The target is a 23S rRNA-like protein from Sorangium cellulosum, possibly a single domain of it. Its binding site is almost entirely helical and mixes hydrophobic, polar and charged side chains.

Target sequence: MSNTDRPLLDHENLDAYRVAIEFLALSVQLLEEIPKERRELRLQLERAAMSLPLNIAEGAGKPSPADRARYHGIARGSAMECATLLDVSRIMGVVQSKDVEQGKRLLSRLAAMLTRMCR

The binder is a nanobody of 120 residues, with binding loops CDR1, CDR2 and CDR3. Both chains are numbered sequentially, without an antibody numbering scheme.

Starting binder sequence: DVQLVESGGGLVQPGGSLRLSCAASGDLYILVAMGWYRQAPGKQRELVATILSSGIIRYADSVKGRFTISRDNAKNTVYLQMNSLRPEDTAVYYCNALVVSESFTVESYWGQGTLVTVSS

Computed backbone of the complex, before any changes:
Amino acid sequence: MSNTDRPLLDHENLDAYRVAIEFLALSVQLLEEIPKERRELRLQLERAAMSLPLNIAEGAGKPSPADRARYHGIARGSAMECATLLDVSRIMGVVQSKDVEQGKRLLSRLAAMLTRMCR
Amino acid sequence: DVQLVESGGGLVQPGGSLRLSCAASGDLYILVAMGWYRQAPGKQRELVATILSSGIIRYADSVKGRFTISRDNAKNTVYLQMNSLRPEDTAVYYCNALVVSESFTVESYWGQGTLVTVSS
């Protein structure tokens, strides 16, 4: 493989990015179901979910391993925040338990990937 | 570019069944999700069913238990089996795909739509 054929992301970053985008897609669907009067919940979930792929992509563009690890750490923190916001949504009765469980499975996979990538 | 080719719509009596299909082709780097939306006259487009690349499936409440989404990954094709159809299911049904390009552009693509009419 020549240098001109190298993928934009290595395997680990691509895998993490794909899971983050899947979670964002799920979140957009859930946001359509959360009542608009829950504005703070909607804003926090949207912001945290968007942070996942953005920080993975930002880290992937950094030349330094330390800088990459920092951005992966930010993404991991946002994954934990997303998991909490899903629990809050379930407690408030605006998201069903099944959807929370599906989202948390994606977030658990993502967090494990990001933990390995921070090292 | 990505193209979505839909088929399977038509006229059916209440209680009847239809099966929609949608094949995705073109510049698919990461096919994140495929699904179906519908739009009745004078209404906004609404989600019917989606399937994520991970296999996570979601349905609108109004179709749960009656509609089944499935996928053939080898053909990049999604299907919607619609049973126990009701007049309120009448709409144009649109296939949707969420795709990430090799340049990391996230784009949503739509089919041309296929009309489903449920009428006695």
């Amino acid at each position: 493989m020549s240098n001109t054929d190298r993928p934009l992301l290595d395997h680990e970053n691509l895998d993490a990015y794909r899971v983050a985008i899947e979670f964002l897609a799920l979140s957009v669907q859930l946001l359509e179901e959360i009542p608009k009067e829950r504005r703070e919940l909607r804003l926090q979930l949207e912001r945290a979910a968007m942070s996942l792929p953005l920080n993975i992509a930002e880290g992937a563009g950094k030349p330094s391993p330390a800088d990459r690890a920092r951005y992966h750490g930010i993404a991991r923190g946002s994954a934990m925040e997303c998991a909490t916001l899903l629990d809050v949504s379930r407690i408030m009765g605006v998201v069903q338990s099944k959807d929370v469980e599906q989202g948390k499975r994606l977030l658990s996979r993502l967090a494990a990937m990001l933990t390995r990538m921070c090292r | 570019d990505v193209q979505l080719v839909e088929s399977g719509g038509g006229l059916v009596q209440p209680g009847g069944s239809l099966r929609l299909s949608c094949a995705a082709s073109g510049d698919l780097y990461i096919l994140v999700a495929m699904g179906w939306y519908r739009q009745a006259p004078g209404k906004q487009r609404e989600l019917v069913a989606t399937i994520l690349s991970s296999g996570i499936i979601r349905y609108a409440d109004s179709v749960k238990g009656r509609f089944t989404i499935s996928r053939d990954n080898a053909k990049n094709t999604v299907y919607l089996q619609m049973n126990s159809l009701r007049p309120e299911d009448t709409a144009v049904y649109y296939c949707n795909a969420l795709v990430v390009s090799e340049s990391f552009t996230v784009e949503s693509y739509w089919g041309q739509g296929t009309l489903v009419t449920v009428s006695s």

All structures and binding effects here are computed, not measured, and may be mistaken. Each mutant is made from the best design so far, the incumbent, and compared with it.

## Mutant 1: positions 98 and 102

The binder's CDR3 takes histidine in place of Leu98 and lysine in place of Glu102. The old residues only graze the target's Ala25 and Leu8, respectively. The pair is predicted to make binding much weaker, and the starting design stays. No reliable pose emerges, and such faint original contacts do not explain the loss.

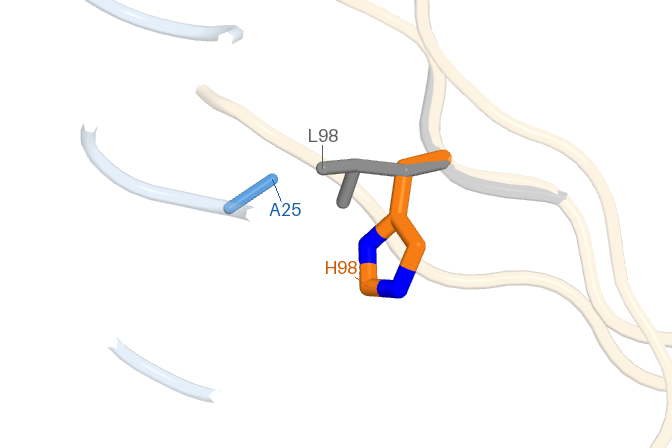
Histidine in place of Leu98, overlaid on the earlier pose near the target's Ala25, with the old side chain gray, the new one orange and the target blue. Only one of the repeated predictions is pictured each time, with dashes for its possible hydrogen bonds; the description keeps to bonds found in a majority of the models.

## Mutant 2: positions 32 and 50

Tyrosine goes in place of Val32 in CDR1, and isoleucine in place of Thr50 in CDR2. The valine rests against the target's Ile21 and Glu22, while the threonine hydrogen-bonds to its Gln29. In predicted binding, this variant is severely impaired, and it is set aside. Its placement is uncertain, but tyrosine may be too bulky for the valine's space, and isoleucine has no hydroxyl to offer Gln29.

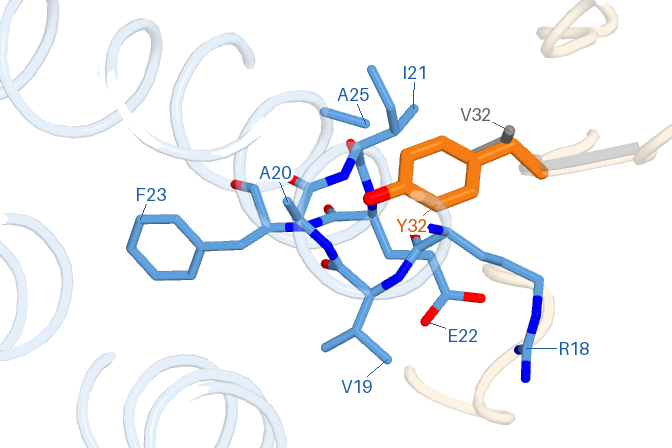
Tyrosine in place of Val32, overlaid on the earlier pose beside the target's Ile21 and Glu22.

## Mutant 3: positions 56 and 58

CDR2 receives glutamine in place of Ile56 and histidine in place of Arg58. The isoleucine packs against the target's Gln102 and Leu106. The arginine lies along the target's Gln29, hydrogen-bonds to it, and forms salt bridges with Glu33 and Asp99.

Following these substitutions, the binder is expected to hold the target far less tightly, so the incumbent stands. There is no dependable pose. Histidine, shorter and mostly neutral, probably cannot sustain the salt bridges, and glutamine makes a hydrophobic contact polar.

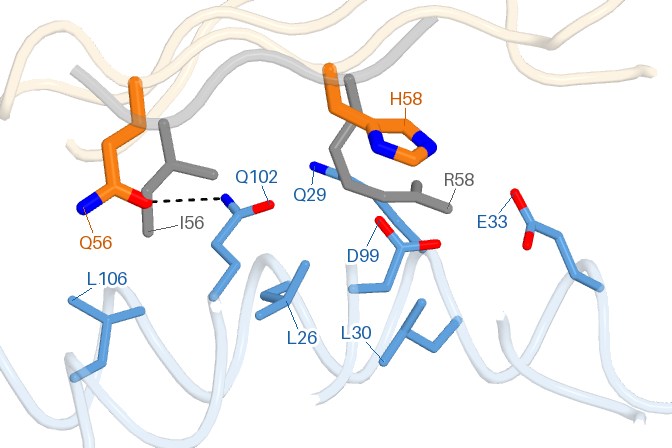
Histidine in place of Arg58 and glutamine in place of Ile56, with the target's Gln29, Glu33, Asp99, Gln102 and Leu106.

## Mutant 4: positions 30 and 105

This mutant has leucine in place of Ile30 in CDR1 and glycine in place of Thr105 in CDR3. The isoleucine packs against the target's Leu14 and Arg18, whereas the threonine has no lasting contact. The changes make predicted binding much stronger, and the mutant becomes the incumbent.

The new residues touch the target only lightly, Leu30 at Leu14 and Arg18, and Gly105 at Tyr17. Elsewhere, the binder's Leu52 meets the target's Glu22, Ser53 hydrogen-bonds to Arg18, and Val100 packs against that same arginine, while Phe104 leaves the target's Leu9. Removing β-branched side chains, which restrict the backbone, may let the loops settle better, though neither substitution can be credited alone.

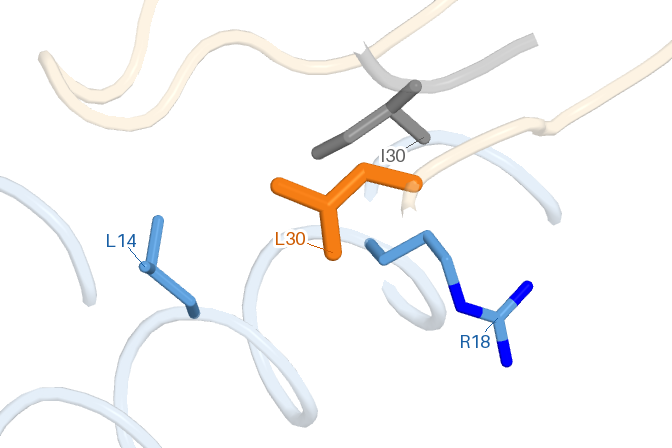
Leucine in place of Ile30, beside the target's Leu14 and Arg18.

## Mutant 5: positions 53 and 54

Threonine stands in place of Ser53 and isoleucine in place of Ser54. Both CDR2 serines hydrogen-bond to the target's Glu22, Ser54 through its backbone too, and Ser53 also reaches Arg18. As for binding, the variant is computed to be badly impaired and is dropped. No trustworthy pose is found. Branched side chains may crowd this close polar fit, and isoleucine also removes a hydroxyl.

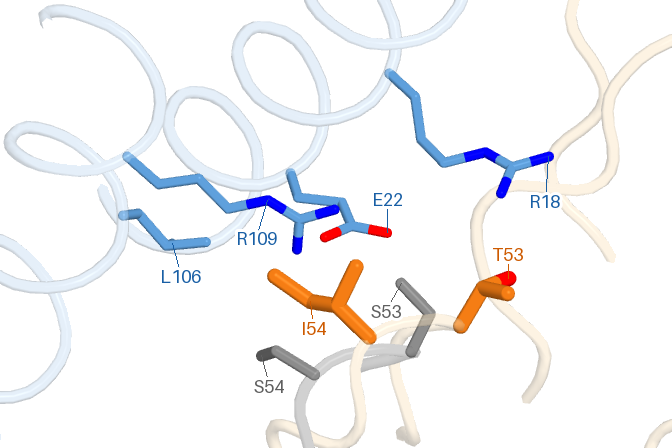
Isoleucine in place of Ser54 and threonine in place of Ser53, near the target's Arg18, Glu22 and Leu106.

## Mutant 6: positions 58 and 104

The substitutions are glycine in place of Arg58, the partner of the target's Glu33 and Asp99, and glutamate in place of Phe104. In the incumbent, this CDR3 ring nestles among the target's Asn13, Leu14, Tyr17, Ala57 and Ala60, with a backbone hydrogen bond to Tyr17.

After these changes, the binder is predicted to bind far less tightly, and neither is kept. The pose is unresolved. Glycine forfeits the salt bridges, and glutamate would bring charge into a largely nonpolar pocket, so either could be responsible.

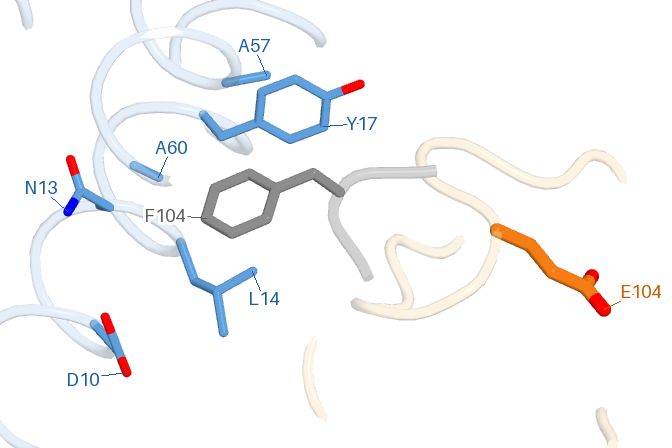
Glutamate in place of Phe104, overlaid on the earlier pose among the target's Asn13, Leu14, Tyr17, Ala57 and Ala60.

## Mutant 7: positions 31 and 58

Glycine comes in place of CDR1's Leu31, which brushes the target's Arg18, and glutamine in place of the salt-bridging Arg58. Together they make modelled binding weaker, leaving the incumbent in place.

Gln58 packs against the target's Leu26 and Gln29 and hydrogen-bonds to Asp99, but a neutral amide cannot form salt bridges. Gly31 has no stable contact, the binder's Val32 moves from Ile21 and Glu22 to Arg18, and Ser53 loses its bond to Arg18. Both lost charge and a disturbed CDR1 may contribute.

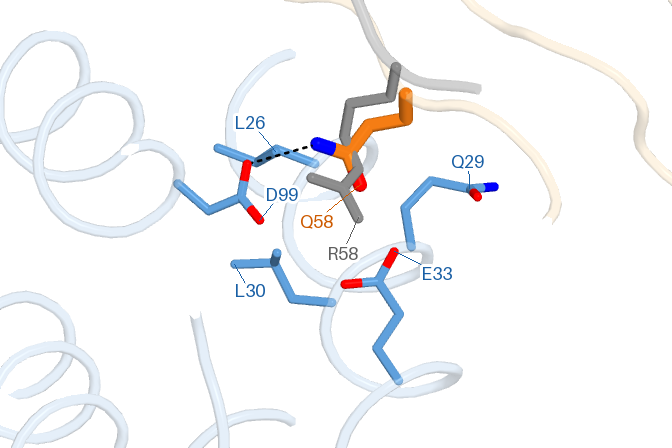
Glutamine in place of Arg58, with the target's Leu26, Gln29, Glu33 and Asp99.

## Mutant 8: positions 56 and 104

Here phenylalanine is in place of Ile56, which contacts the target's Gln102 and Leu106, and leucine is in place of Phe104, which fills the pocket beside Tyr17. The variant's predicted binding is impaired, and it is not retained.

Phe56 keeps only Gln102. Leu104 lies against the target's Leu8, Leu9 and Tyr17, away from the pocket's alanines. The binder's Ser53 and Val100 lose Arg18, its Glu102 loses Leu14, and its Lys64 approaches the like-charged target Lys98. Both substitutions remain hydrophobic, which suggests that shape matters too.

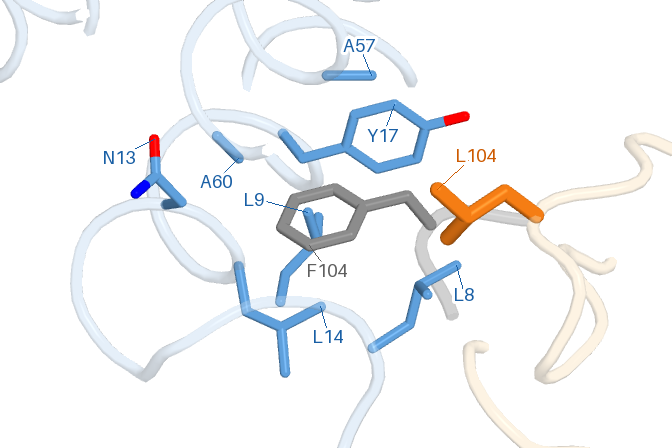
Leucine in place of Phe104, with the target's Leu8, Leu9, Tyr17, Ala57 and Ala60.

## Mutant 9: positions 30 and 106

Isoleucine returns in place of Leu30, which lightly touches the target's Leu14 and Arg18. Another goes in place of CDR3's Val106, which packs against the target's Ile21. With these substitutions, the binder is expected to bind much less tightly, and the incumbent remains.

Ile30 rests on Arg18 and Ile106 on Ile21, but the pose shifts. The binder's Leu98 gains Ala25 and Phe104 regains Leu9, while the contacts that Leu52, Ser53 and Val100 acquired in mutant 4 vanish. This reversal hints that leucine at 30 helps seat the binder, although the extra bulk at 106 could also be the cause.

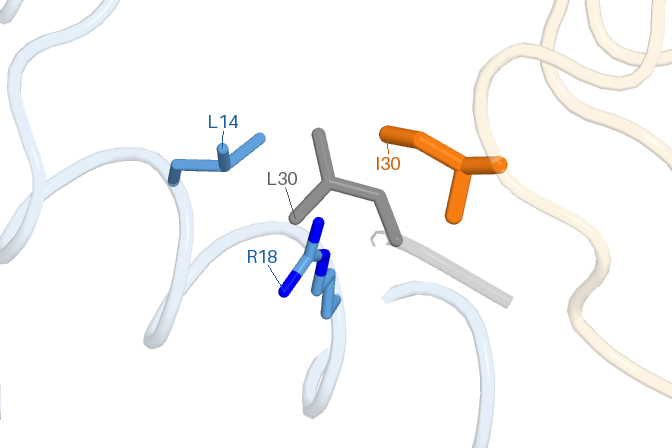
Isoleucine in place of Leu30, beside the target's Leu14 and Arg18.

## Mutant 10: positions 30 and 104

Glycine is put in place of Leu30, at the edge of the target's Leu14 and Arg18, and tyrosine in place of the pocket-filling Phe104. The pair leaves predicted binding about the same, and the incumbent is kept.

Tyr104 preserves the ring's contacts and adds hydrogen bonds to the target's Asn13 and the backbone of Leu14. Gly30 only skims Arg18, while the binder's Val32 loses Ile21 and Ser53 loses Arg18. A gain in CDR3 may be cancelling a loss in CDR1.

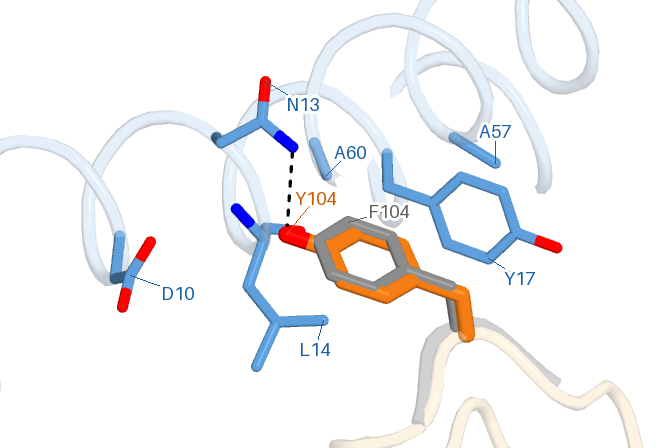
Tyrosine in place of Phe104, among the target's Asn13, Leu14, Tyr17, Ala57 and Ala60.

## Mutant 11: positions 29 and 104

Tyrosine in place of Phe104, the ring beside the target's Tyr17, now accompanies serine in place of CDR1's Tyr29, which has no consistent contact in the incumbent. In modelled binding, this variant is improved, and it takes over as incumbent.

Tyr104 again fills the pocket and hydrogen-bonds to the target's Asn13. Ser29 stays clear of the target, but the binder's Leu31 gains a backbone hydrogen bond to Arg18. The added hydroxyl plausibly suits the pocket's polar edge, though the serine may help indirectly.

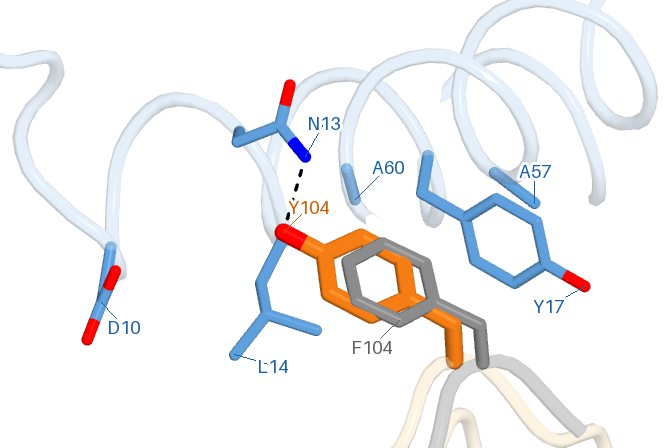
Tyrosine in place of Phe104, with the target's Asp10, Asn13, Leu14 and Tyr17.

## Mutant 12: positions 30 and 58

The binder takes glycine in place of Leu30, now packed against the target's Arg18, and serine in place of Arg58, which bridges to Glu33 and Asp99. So changed, it is predicted to bind less tightly and is discarded.

Ser58 reaches only the target's Gln29, and Gly30 scarcely meets Arg18. The binder's Leu31 and Ser53 lose their bonds to Arg18, and Val32 trades Ile21 for that arginine. The lost salt bridges and a looser CDR1 probably both count.

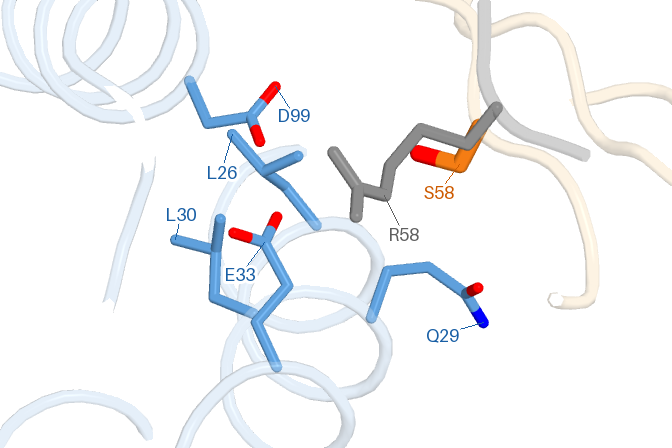
Serine in place of Arg58, with the target's Gln29, Glu33 and Asp99.

## Mutant 13: positions 30 and 104

Glycine in place of Leu30, a neighbor of the target's Arg18, is paired with phenylalanine in place of Tyr104, which hydrogen-bonds to Asn13 and Tyr17. The combination makes computed binding weaker, so the incumbent holds.

Phe104 occupies the pocket and touches the target's Leu9, but loses those hydrogen bonds. Gly30 just grazes Arg18, to which the binder's Leu31 and Ser53 no longer bond. New packing by the binder's Val32, Leu47 and Arg58 apparently fails to compensate.

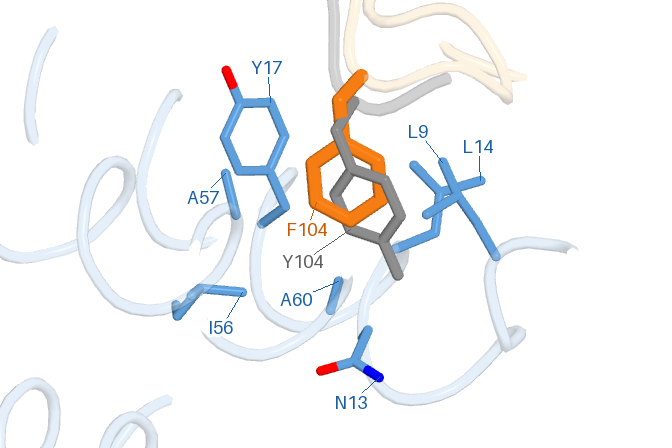
Phenylalanine in place of Tyr104, among the target's Leu9, Asn13, Leu14, Tyr17, Ala57 and Ala60.

## Mutant 14: positions 32 and 104

Glutamate goes in place of Val32, which lies against the target's Ile21 and Glu22, and valine in place of the pocket's occupant, Tyr104. Binding-wise, the variant is predicted to be greatly impaired, and it goes no further. No credible pose results. The glutamate would face a like charge at Glu22, and valine is probably too small for the pocket.

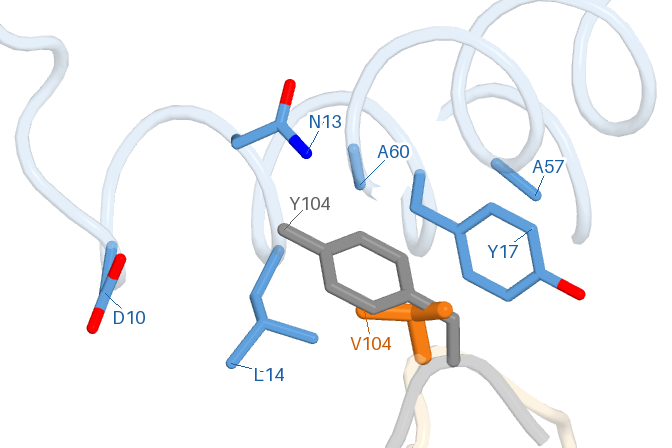
Valine in place of Tyr104, overlaid on the earlier pose near the target's Asn13, Leu14, Tyr17, Ala57 and Ala60.

## Mutant 15: positions 54 and 58

CDR2 carries arginine in place of Ser54, which hydrogen-bonds to the target's Glu22, and tyrosine in place of Arg58, which pairs with Glu33 and Asp99. Following this exchange, the binder is expected to bind far less tightly, and the incumbent continues. The pose is again uncertain. Arginine complements Glu22 in charge but may not fit the serine's space, while tyrosine gives up the salt bridges.

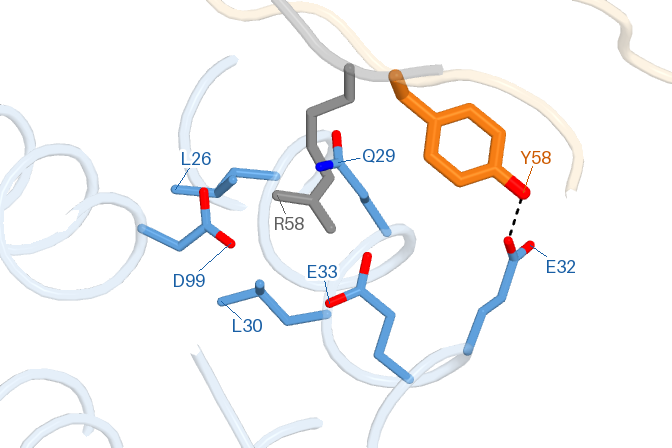
Tyrosine in place of Arg58, with the target's Gln29, Glu32, Glu33 and Asp99.

## Mutant 16: positions 52 and 58

Phenylalanine enters in place of CDR2's Leu52, which touches only the target's Glu22. Lysine enters in place of Arg58, which engages Gln29, Glu33 and Asp99. These substitutions make predicted binding stronger, and both pass into a new incumbent.

Phe52 spreads across the target's Glu22, Ala25, Leu26 and Gln29. Lys58 gives up Gln29 but keeps the salt bridges and packs against Leu26 and Asp99, while the binder's framework Leu47 meets Gln29. The likely benefit is broader coverage of the helix with charge pairing intact, although the two contributions cannot be separated.

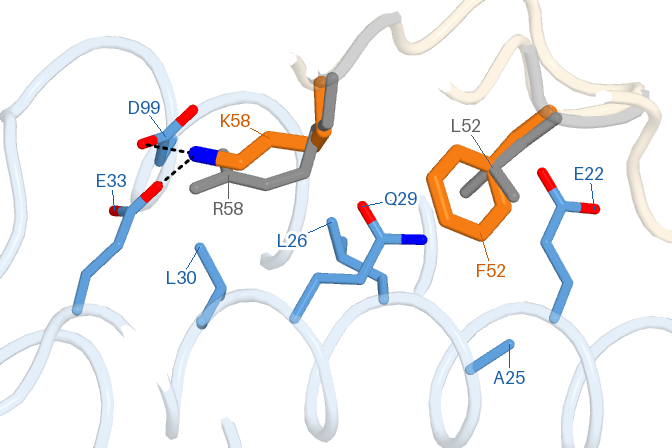
Lysine in place of Arg58 and phenylalanine in place of Leu52, with the target's Glu22, Ala25, Leu26, Gln29, Glu33 and Asp99.

## Mutant 17: positions 54 and 56

Threonine is set in place of Ser54, bonded to the target's Glu22, and valine in place of Ile56, which now contacts Leu26, Gln102 and Leu106. In computed binding, the variant is sharply impaired, and the incumbent stays.

Thr54 keeps the hydrogen bonds and adds packing against the target's Glu22 and Leu106, but Val56 retains only Gln102. Lost hydrophobic contact is a plausible cause. Crowding at 54 may also matter, since every larger residue tried there accompanies a large predicted loss.

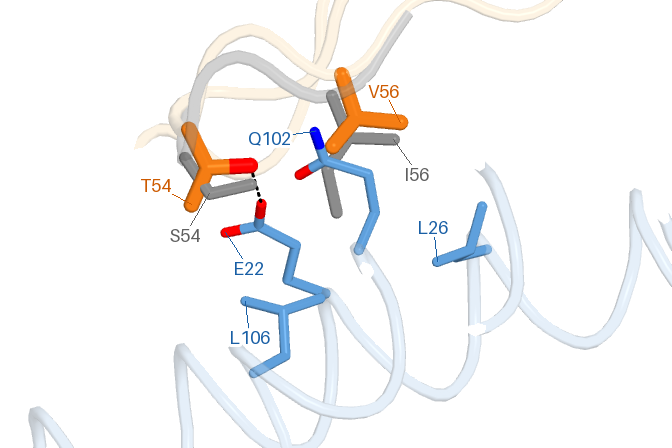
Threonine in place of Ser54 and valine in place of Ile56, with the target's Glu22, Leu26, Gln102 and Leu106.

## Mutant 18: positions 29 and 102

The binder receives arginine in place of Ser29, which has no persistent contact, and aspartate in place of Glu102, which rests on the target's Leu14. Afterward it is predicted to bind about as tightly as the incumbent, which is retained. Arg29 finds no steady partner and Asp102 still meets Leu14, consistent with an interface that is little changed.

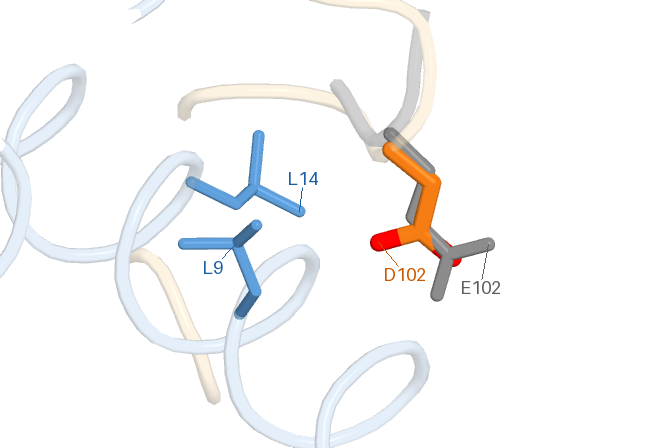
Aspartate in place of Glu102, near the target's Leu9 and Leu14.

## What the target asks of a binder

The best design is mutant 16, with a confidently modelled interface and much stronger predicted binding than the starting nanobody. It differs from the start at Ser29, Leu30, Phe52, Lys58, Tyr104 and Gly105.

Final binder sequence: DVQLVESGGGLVQPGGSLRLSCAASGDLSLLVAMGWYRQAPGKQRELVATIFSSGIIKYADSVKGRFTISRDNAKNTVYLQMNSLRPEDTAVYYCNALVVSESYGVESYWGQGTLVTVSS

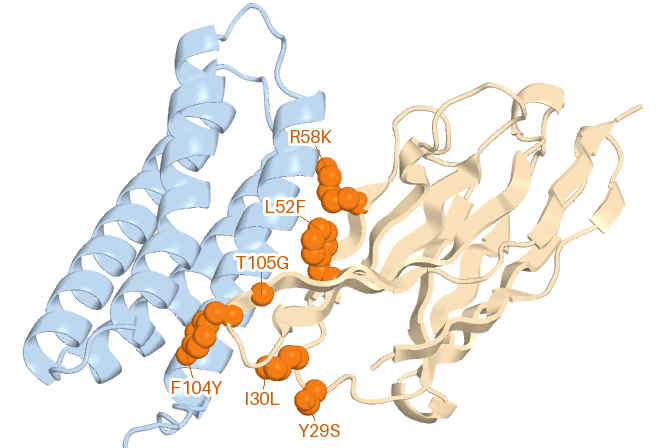
The whole final complex, with the target pale blue, the binder pale orange and the side chains that differ from the start as orange spheres.

Because the substitutions come in pairs, preferences at single positions are inferences. In CDR3, the predictions favor an aromatic ring at 104, preferably tyrosine, filling the pocket by the target's Leu14, Tyr17, Ala57 and Ala60 and bonding to Asn13. Valines at 100 and 106 cover the target's Ile21, and glycine at 105 with leucine at 30 appears to seat the loops around Arg18. The compact Val32 suits the target's Ile21 and Glu22.

In CDR2, they favor small serines at 53 and 54 for the target's Glu22, threonine at 50 for Gln29, and phenylalanine at 52 and isoleucine at 56 around Leu26. Position 58 calls for a long, positively charged side chain that reaches the target's Glu33 and Asp99.

The predictions weigh against removing that charge, enlarging the serines, placing bulk or an acid at 32, changing the shape of Ile56, returning to isoleucine or shrinking to glycine at 30, and giving up the ring at 104.